The target was an HTH cro/C1-type domain-containing protein from Sneathia, possibly just one domain of it: MKYKYQNLKDTIKEKGYMLEYIARELGISPITLNSKIKGTCPFKLPEMYKIIDTLDLKKEDILNIFFEIKSH

The starting binder was a nanobody: QVQLQESGGGLVQPGGSLRLSCAASGSVSGIQLMGWYRQDPGKGRELVALILNSGKTRYAGSVKGRFTISRDNAKNTVYLEMSSLKPEDTAVYYCNAGMWGDDDDDLSFWGQGTQVTVSS

Predicted structure:
């Protein structure tokens, strides 16, 4: 089953991070982060900014991850 | 299964230096990152420094410029070089290793902790 933000989870894994670390950066529990990635709890805008900074995301990555707009 | 063994903690005067070591053993080939956390009495564990397999490092703001994390891949050992130590750095320091499980689960492994005390 694909999560709503599966591209985010894949990017976290590809860049070598763990969900626990990302959750700490956001100030939330790993359980809460997983709920946001599944799409059952929304990301807040400050959380998105923190993810962008932590993962060093570029514009096309942001579009692919948070807005489901794929780059070609 | 991963086992972590810390060493190098101790008592040091303000302004002093220490080097912590953490040796990983067991199923170490899957480790994606290693790091150091510390715990003040009555608080949760705080990230101090992180090193990814790529060599990328991250530091807590309170230790940036004073602490350096490094890795010896041949020994599966990470080091935390701590300099310009302050009394607020006093804590139990824990080594952490993370890997992804087969079902995209976070797997996290912790050492037993080593005490660092910065006092006159």
């Amino acid at each position: 089953m694909k999560y709503k933000y599966q591209n985010l989870k894949d990017t976290i894994k590809e860049k070598g991070y763990m969900l626990e670390y990302i959750a700490r950066e956001l100030g939330i529990s790993p359980i809460t982060l997983n709920s946001k990635i599944k799409g059952t709890c929304p990301f807040k805008l400050p959380e998105m900014y923190k993810i962008i900074d932590t993962l060093d995301l570029k514009k096309e990555d942001i579009l692919n991850i948070f807005f489901e707009i794929k780059s070609h | 299964q991963v086992q972590l063994q810390e060493s190098g903690g101790g008592l040091v005067q303000p302004g002093g230096s220490l080097r912590l070591s953490c040796a990983a053993s067991g199923s170490v080939s899957g480790i994606q990152l290693m790091g150091w956390y510390r715990q003040d009495p009555g608080k949760g564990r705080e990230l101090v420094a992180l090193i990814l397999n790529s060599g990328k490092t991250r530091y807590a703001g309170s230790v940036k410029g004073r602490f350096t994390i490094s890795r010896d891949n041949a020994k599966n050992t990470v080091y935390l070089e701590m300099s310009s130590l302050k009394p607020e750095d006093t804590a139990v320091y824990y080594c952490n290793a993370g890997m992804w499980g087969d079902d995209d689960d976070d797997l996290s492994f912790w050492g037993q902790g080593t005490q660092v005390t910065v006092s006159s």

Residues are numbered sequentially along each chain, not by an antibody scheme. The site centred on the target's Gly16–Tyr17–Met18 loop, flanked by helical residues including Lys9, Lys13, Leu19, Glu20, Tyr21 and Arg24. However plausible they seem, all structures and binding effects here were predicted, not measured. Each round changed the best design so far, called the parent sequence.

## Round 1: D106L

The binder's CDR3 Asp106 lay against the target's Met18 and Leu19 and hydrogen-bonded to the backbone of Leu19 and Glu20. The predicted verdict on D106L was an impaired binder. No reliable pose emerged, probably because leucine's side chain cannot accept those hydrogen bonds.

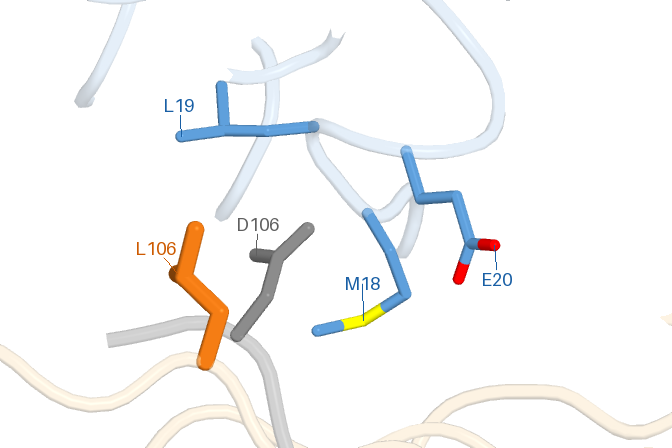
D106L overlaid on the parent's pose near target Met18, Leu19 and Glu20, with the old side chain gray, the new orange and target residues blue. The close-ups each come from a single predicted structure, whose polar contacts are dashed; the description keeps to bonds found in a majority of the models.

## Round 2: L33F

Leu33, in CDR1, rested on the target's Tyr17 and Met18. With L33F, predicted affinity fell. The binder could not be placed confidently; a rigid ring may be too bulky beside this loop.

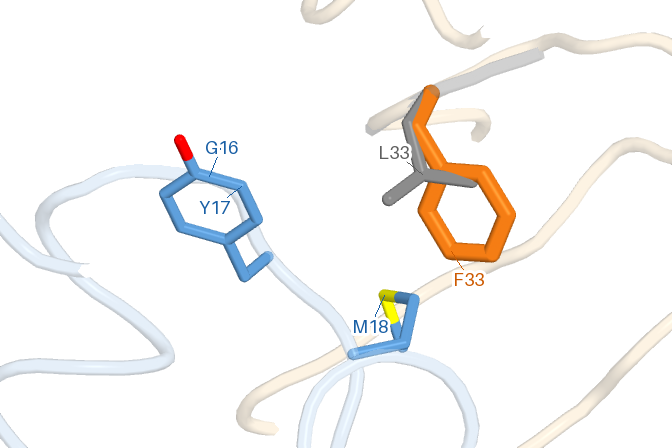
L33F overlaid on the parent's pose near target Gly16, Tyr17 and Met18.

## Round 3: L52S

CDR2's Leu52 covered the target's Gly16 and Tyr17. Bearing L52S, the binder was predicted to bind less strongly. Its position became uncertain, plausibly because serine is too small and polar to cover that surface.

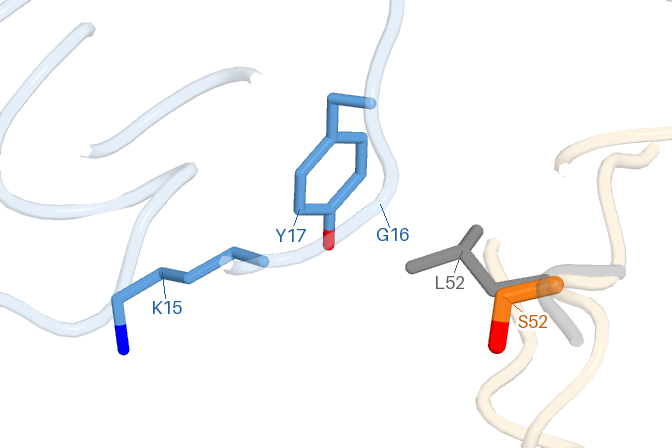
L52S overlaid on the parent's pose near target Lys15, Gly16 and Tyr17.

## Round 4: L33M, R58H and W100D

Leu33 touched the target's Tyr17 and Met18, while CDR2's Arg58 hydrogen-bonded to its Tyr17 and Thr54 backbone. CDR3's Trp100 lay across target Lys9, Lys13, Met18 and Leu19, bonding to the Tyr17 backbone. Together, the changes were a predicted setback. No dependable pose remained, and no single change could be blamed.

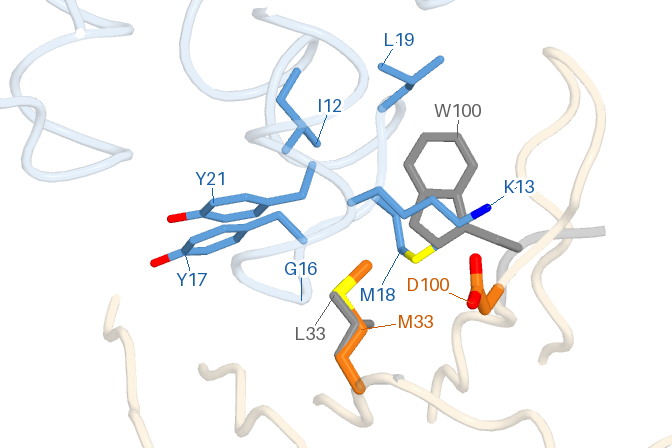
W100D and L33M overlaid on the parent's pose near target Lys13, Tyr17, Met18 and Leu19.

## Round 5: W100P

This time Trp100, spanning the target's Lys9, Lys13, Met18 and Leu19, changed alone. The computed verdict was an equivalent binder, so the parent sequence stayed. Proline only grazed Met18, while the binder's Tyr37 and Arg58 gained hydrogen bonds to target Arg24 and Tyr21 as other bonds disappeared. The large ring was apparently dispensable.

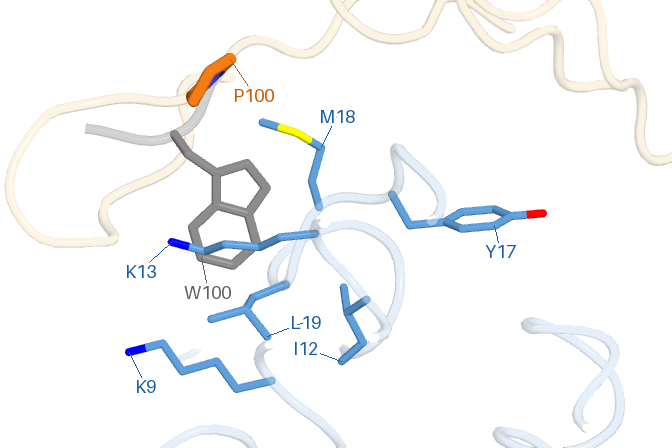
W100P near target Lys9, Lys13, Met18 and Leu19.

## Round 6: W100Y

The same tryptophan, with its broad packing and bond to the target's Tyr17 backbone, became tyrosine. Predicted affinity held, and the change was not kept. Tyr100 retained that bond and touched target Lys13 and Met18, again suggesting a tolerant position.

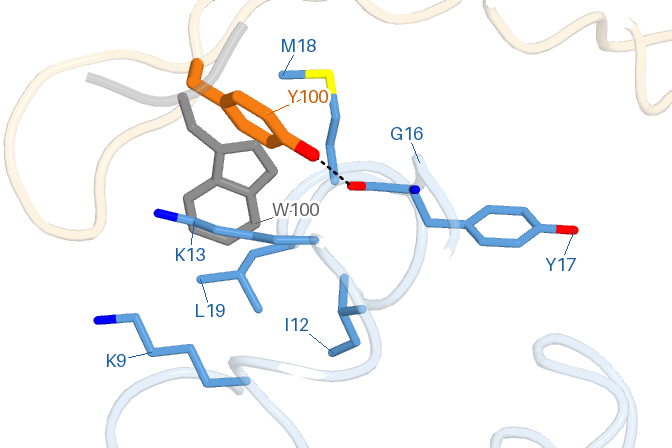
W100Y near target Lys13, Tyr17 and Met18.

## Round 7: D104L and L107I

In CDR3, Asp104 formed a salt bridge with the target's Lys13, and Leu107 had no lasting contact. Bearing both changes, the binder was predicted to bind more strongly and became the parent sequence.

Leu104 nestled among target Tyr3, Lys9, Leu19, Asn34, Ile37 and Lys38, and the binder's Asp103 gained a hydrogen bond to Tyr3. Ile107 stayed off the target. Burying leucine against nonpolar groups, including lysine's hydrocarbon stem, plausibly outweighed the salt bridge, though neither change was tested alone.

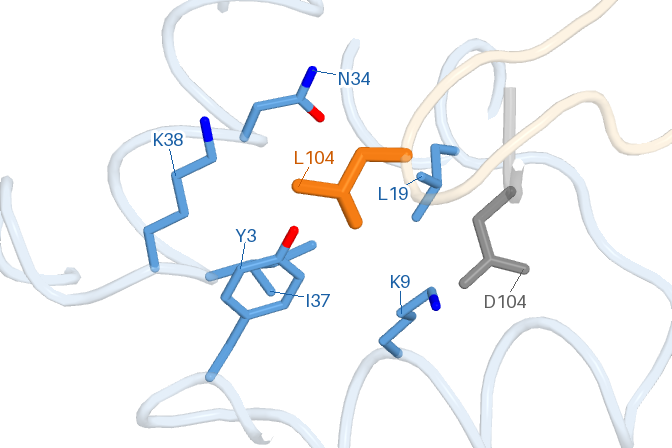
D104L among target Tyr3, Lys9, Leu19, Asn34, Ile37 and Lys38, with the old binder overlaid on the new pose.

## Round 8: L50I

CDR2's Leu50 leaned on the target's Tyr21. L50I was a predicted improvement and was carried forward. Isoleucine reached both Tyr17 and Tyr21, while the binder's Arg58 traded its Thr54 backbone bond for a salt bridge with target Asp53. Branching nearer the backbone probably suited the two rings.

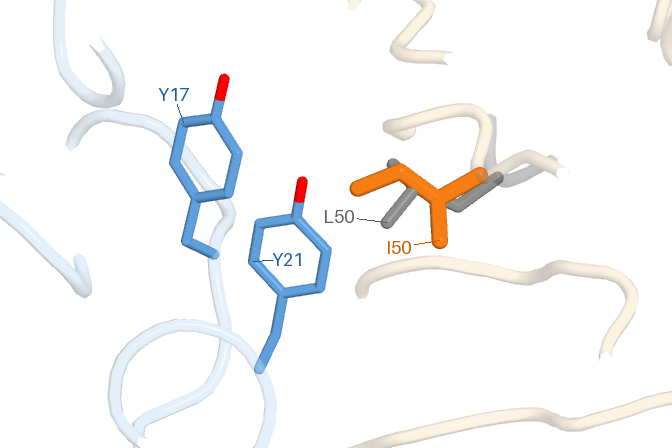
L50I beside target Tyr17 and Tyr21.

## Round 9: S108G

In this parent sequence, CDR3's Ser108 hydrogen-bonded to the target's Glu20. The predicted verdict on S108G was a severely impaired binder. No trustworthy pose was found; glycine removed the hydroxyl and may also have loosened the loop.

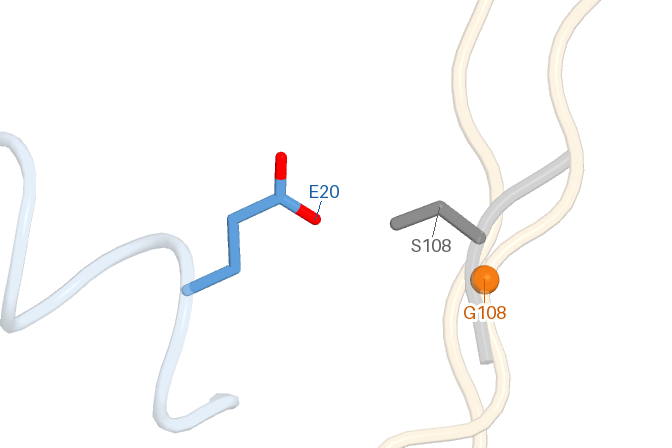
S108G near target Glu20.

## Round 10: L33F and D103N

Leu33 sat on the target's Tyr17 and Met18, and Asp103 packed against and hydrogen-bonded to its Tyr3. With both changes, predicted affinity fell sharply. The pose was unresolved. L33F had already hurt in an earlier parent sequence, so the effect of D103N remained unknown.

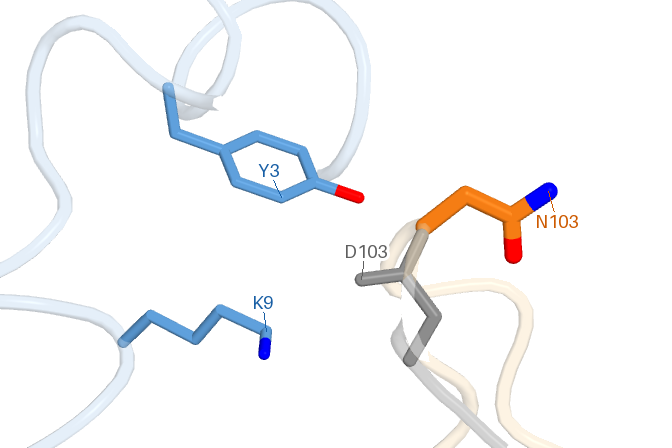
D103N near target Tyr3 and Lys9.

## Round 11: L33M and L104Q

Leu33 contacted the target's Tyr17 and Met18, while Leu104 occupied the patch around its Leu19 and Ile37. Bearing this pair, the binder had roughly unchanged predicted strength, and the parent sequence stood. Met33 touched target Met18 and Tyr21, and Gln104 left the patch, hydrogen-bonding with target Gln6 and Lys9. The new contacts may have offset the lost packing.

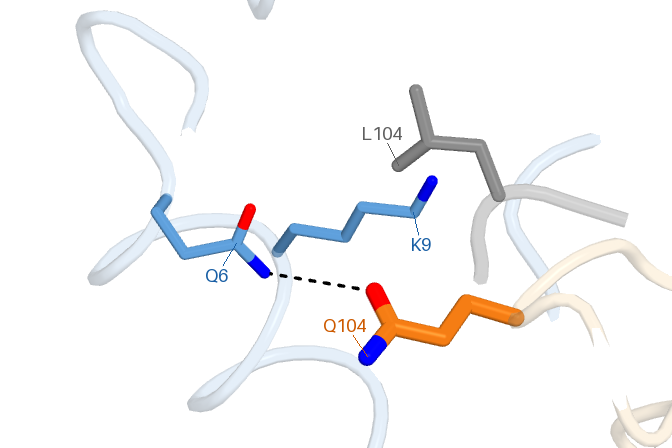
L104Q near target Gln6 and Lys9, with the old binder overlaid on the new pose.

## Round 12: L33Q

Leu33 offered the target's Tyr17 and Met18 only nonpolar contact. L33Q was a computed improvement and entered the parent sequence. Glutamine still packed against Met18 and added a hydrogen bond to its backbone, so a flexible chain with a polar tip seemed to suit this loop. The binder's Tyr37 also bonded to target Glu20, and its Lys56 paired with target Asp56, while Arg58 lost the Asp53 salt bridge.

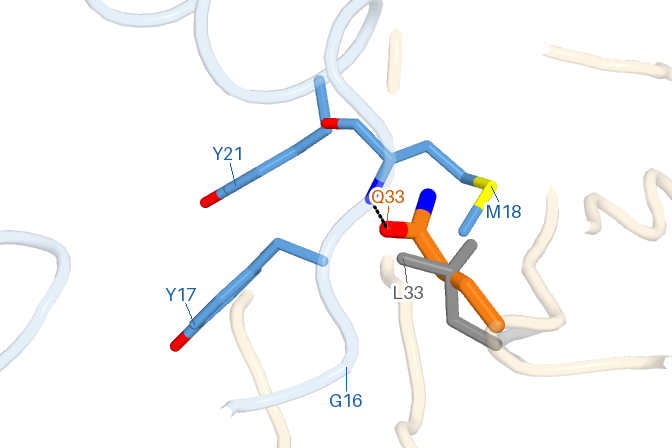
L33Q near target Gly16, Tyr17, Met18 and Tyr21.

## Round 13: M99R

CDR3's Met99 only brushed the target's Met18. The predicted verdict on M99R was an equivalent binder, and it was set aside. Arginine made equally little contact, suggesting a peripheral position.

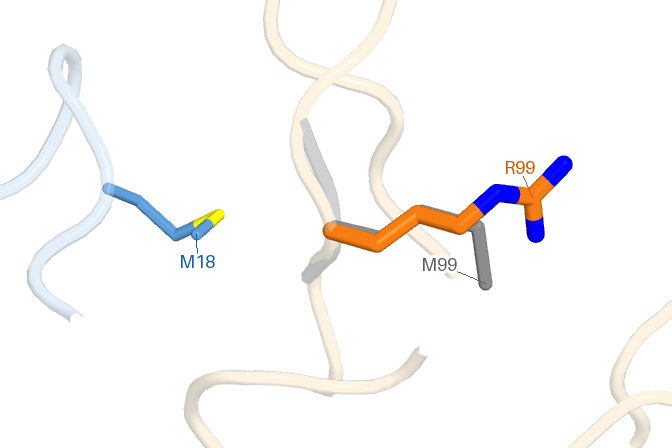
M99R near target Met18.

## Round 14: D106E

Asp106 still held the backbone of the target's Leu19 and Glu20. With D106E, predicted affinity was steady, and the parent sequence remained. Glutamate kept both bonds and the packing on target Met18 and Leu19. Given leucine's result, the carboxylate probably mattered more than chain length.

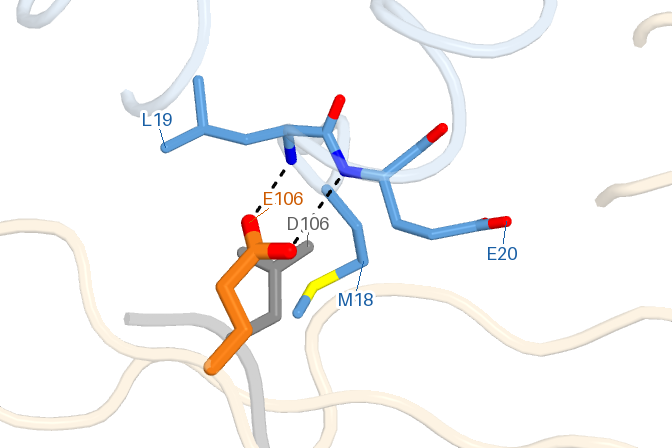
D106E beside target Met18, Leu19 and Glu20.

## Round 15: G55R and L104D

CDR2's Gly55 had no consistent target contact, while Leu104 filled the patch beside target Tyr3 and Ile37. Bearing both changes, the binder was expected to bind less strongly. Asp104 regained the salt bridge to target Lys13 but kept only Lys9 from the patch, and the binder's Asp103 lost Tyr3. Arg55 stayed clear of the target. Lost packing was the likelier cause, although G55R could have contributed.

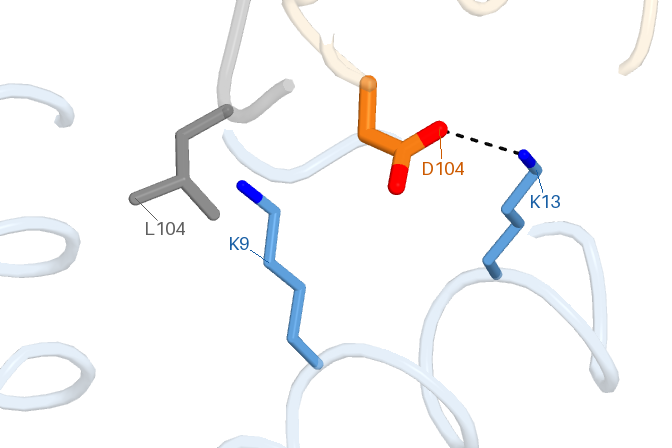
L104D near target Lys9 and Lys13, with the old binder overlaid on the new pose.

## Round 16: I50F

Ile50 packed against the target's Tyr17 and Tyr21. I50F was a large predicted setback. Phenylalanine touched both rings, but the binder's Gln33 lost its bond to the Met18 backbone, and framework Tyr37 and Arg45 lost target Arg24. The extra bulk may have pushed these neighbours away.

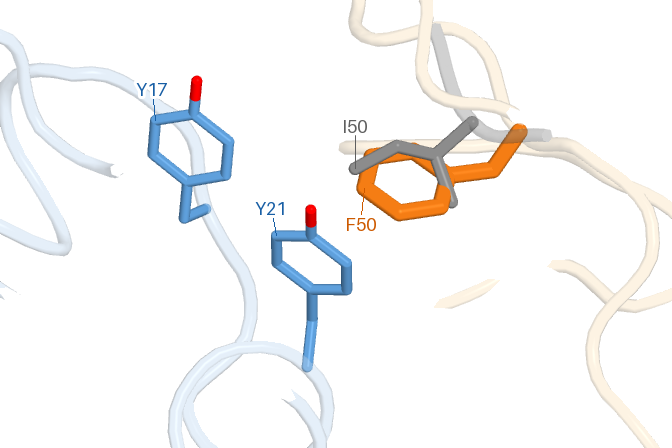
I50F beside target Tyr17 and Tyr21.

## Round 17: M99R, W100R and D106E

Met99 grazed the target's Met18, Trp100 spanned its Lys9, Ile12, Lys13, Met18 and Leu19, and Asp106 held its Leu19–Glu20 backbone. The predicted verdict was an improved binder, and all three changes were kept.

Arg99 remained peripheral, Glu106 preserved the backbone bonds, and Arg100 touched only target Lys13 and Leu19. These contacts did not explain the gain. M99R and D106E had each been neutral, but W100R was never tried alone, so the credit stayed with the combination.

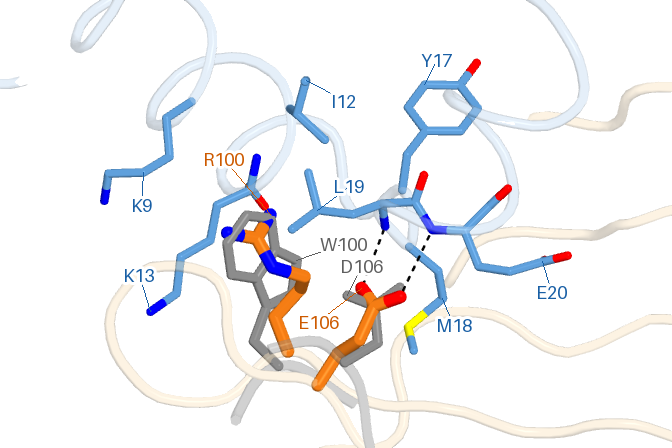
W100R and D106E near target Lys13, Met18, Leu19 and Glu20.

## The resulting design

The best design carried L33Q, L50I, M99R, W100R, D104L, D106E and L107I. It was predicted to be far better than the start, with a confidently modelled interface.

Its sequence was: QVQLQESGGGLVQPGGSLRLSCAASGSVSGIQQMGWYRQDPGKGRELVAIILNSGKTRYAGSVKGRFTISRDNAKNTVYLEMSSLKPEDTAVYYCNAGRRGDDLDEISFWGQGTQVTVSS

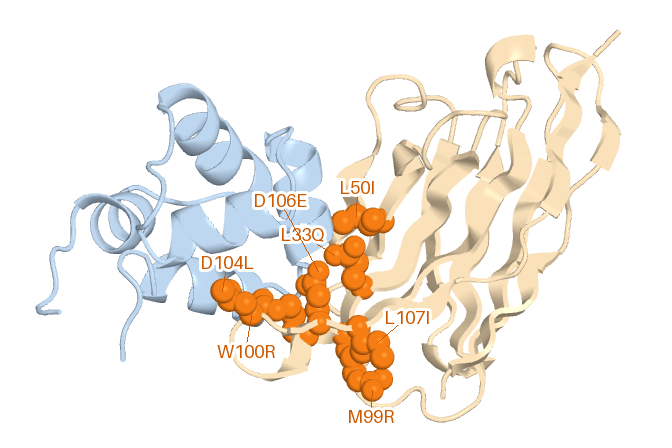
The whole final complex, with the target pale blue, the binder pale orange and side chains differing from the start as orange spheres.

## What this target wants

The predictions favored a binder that hydrogen-bonds to the target's exposed backbone: glutamine at position 33 for Met18, and aspartate or glutamate at 106 for Leu19 and Glu20. They also favored aliphatic packing, with Ile50 against the target's Tyr17 and Tyr21, Leu52 over its Gly16 and Tyr17, and probably Leu104 in the patch around its Leu19 and Ile37. The binder's Tyr37, Arg45, Leu47, Arg58 and Asp103 supplied supporting contacts, though none was changed alone. Positions 99 and 100 tolerated quite different side chains.

The predictions argued against phenylalanine at 33 or 50, serine at 52, leucine at 106, glycine at 108 and, less certainly, aspartate at 104.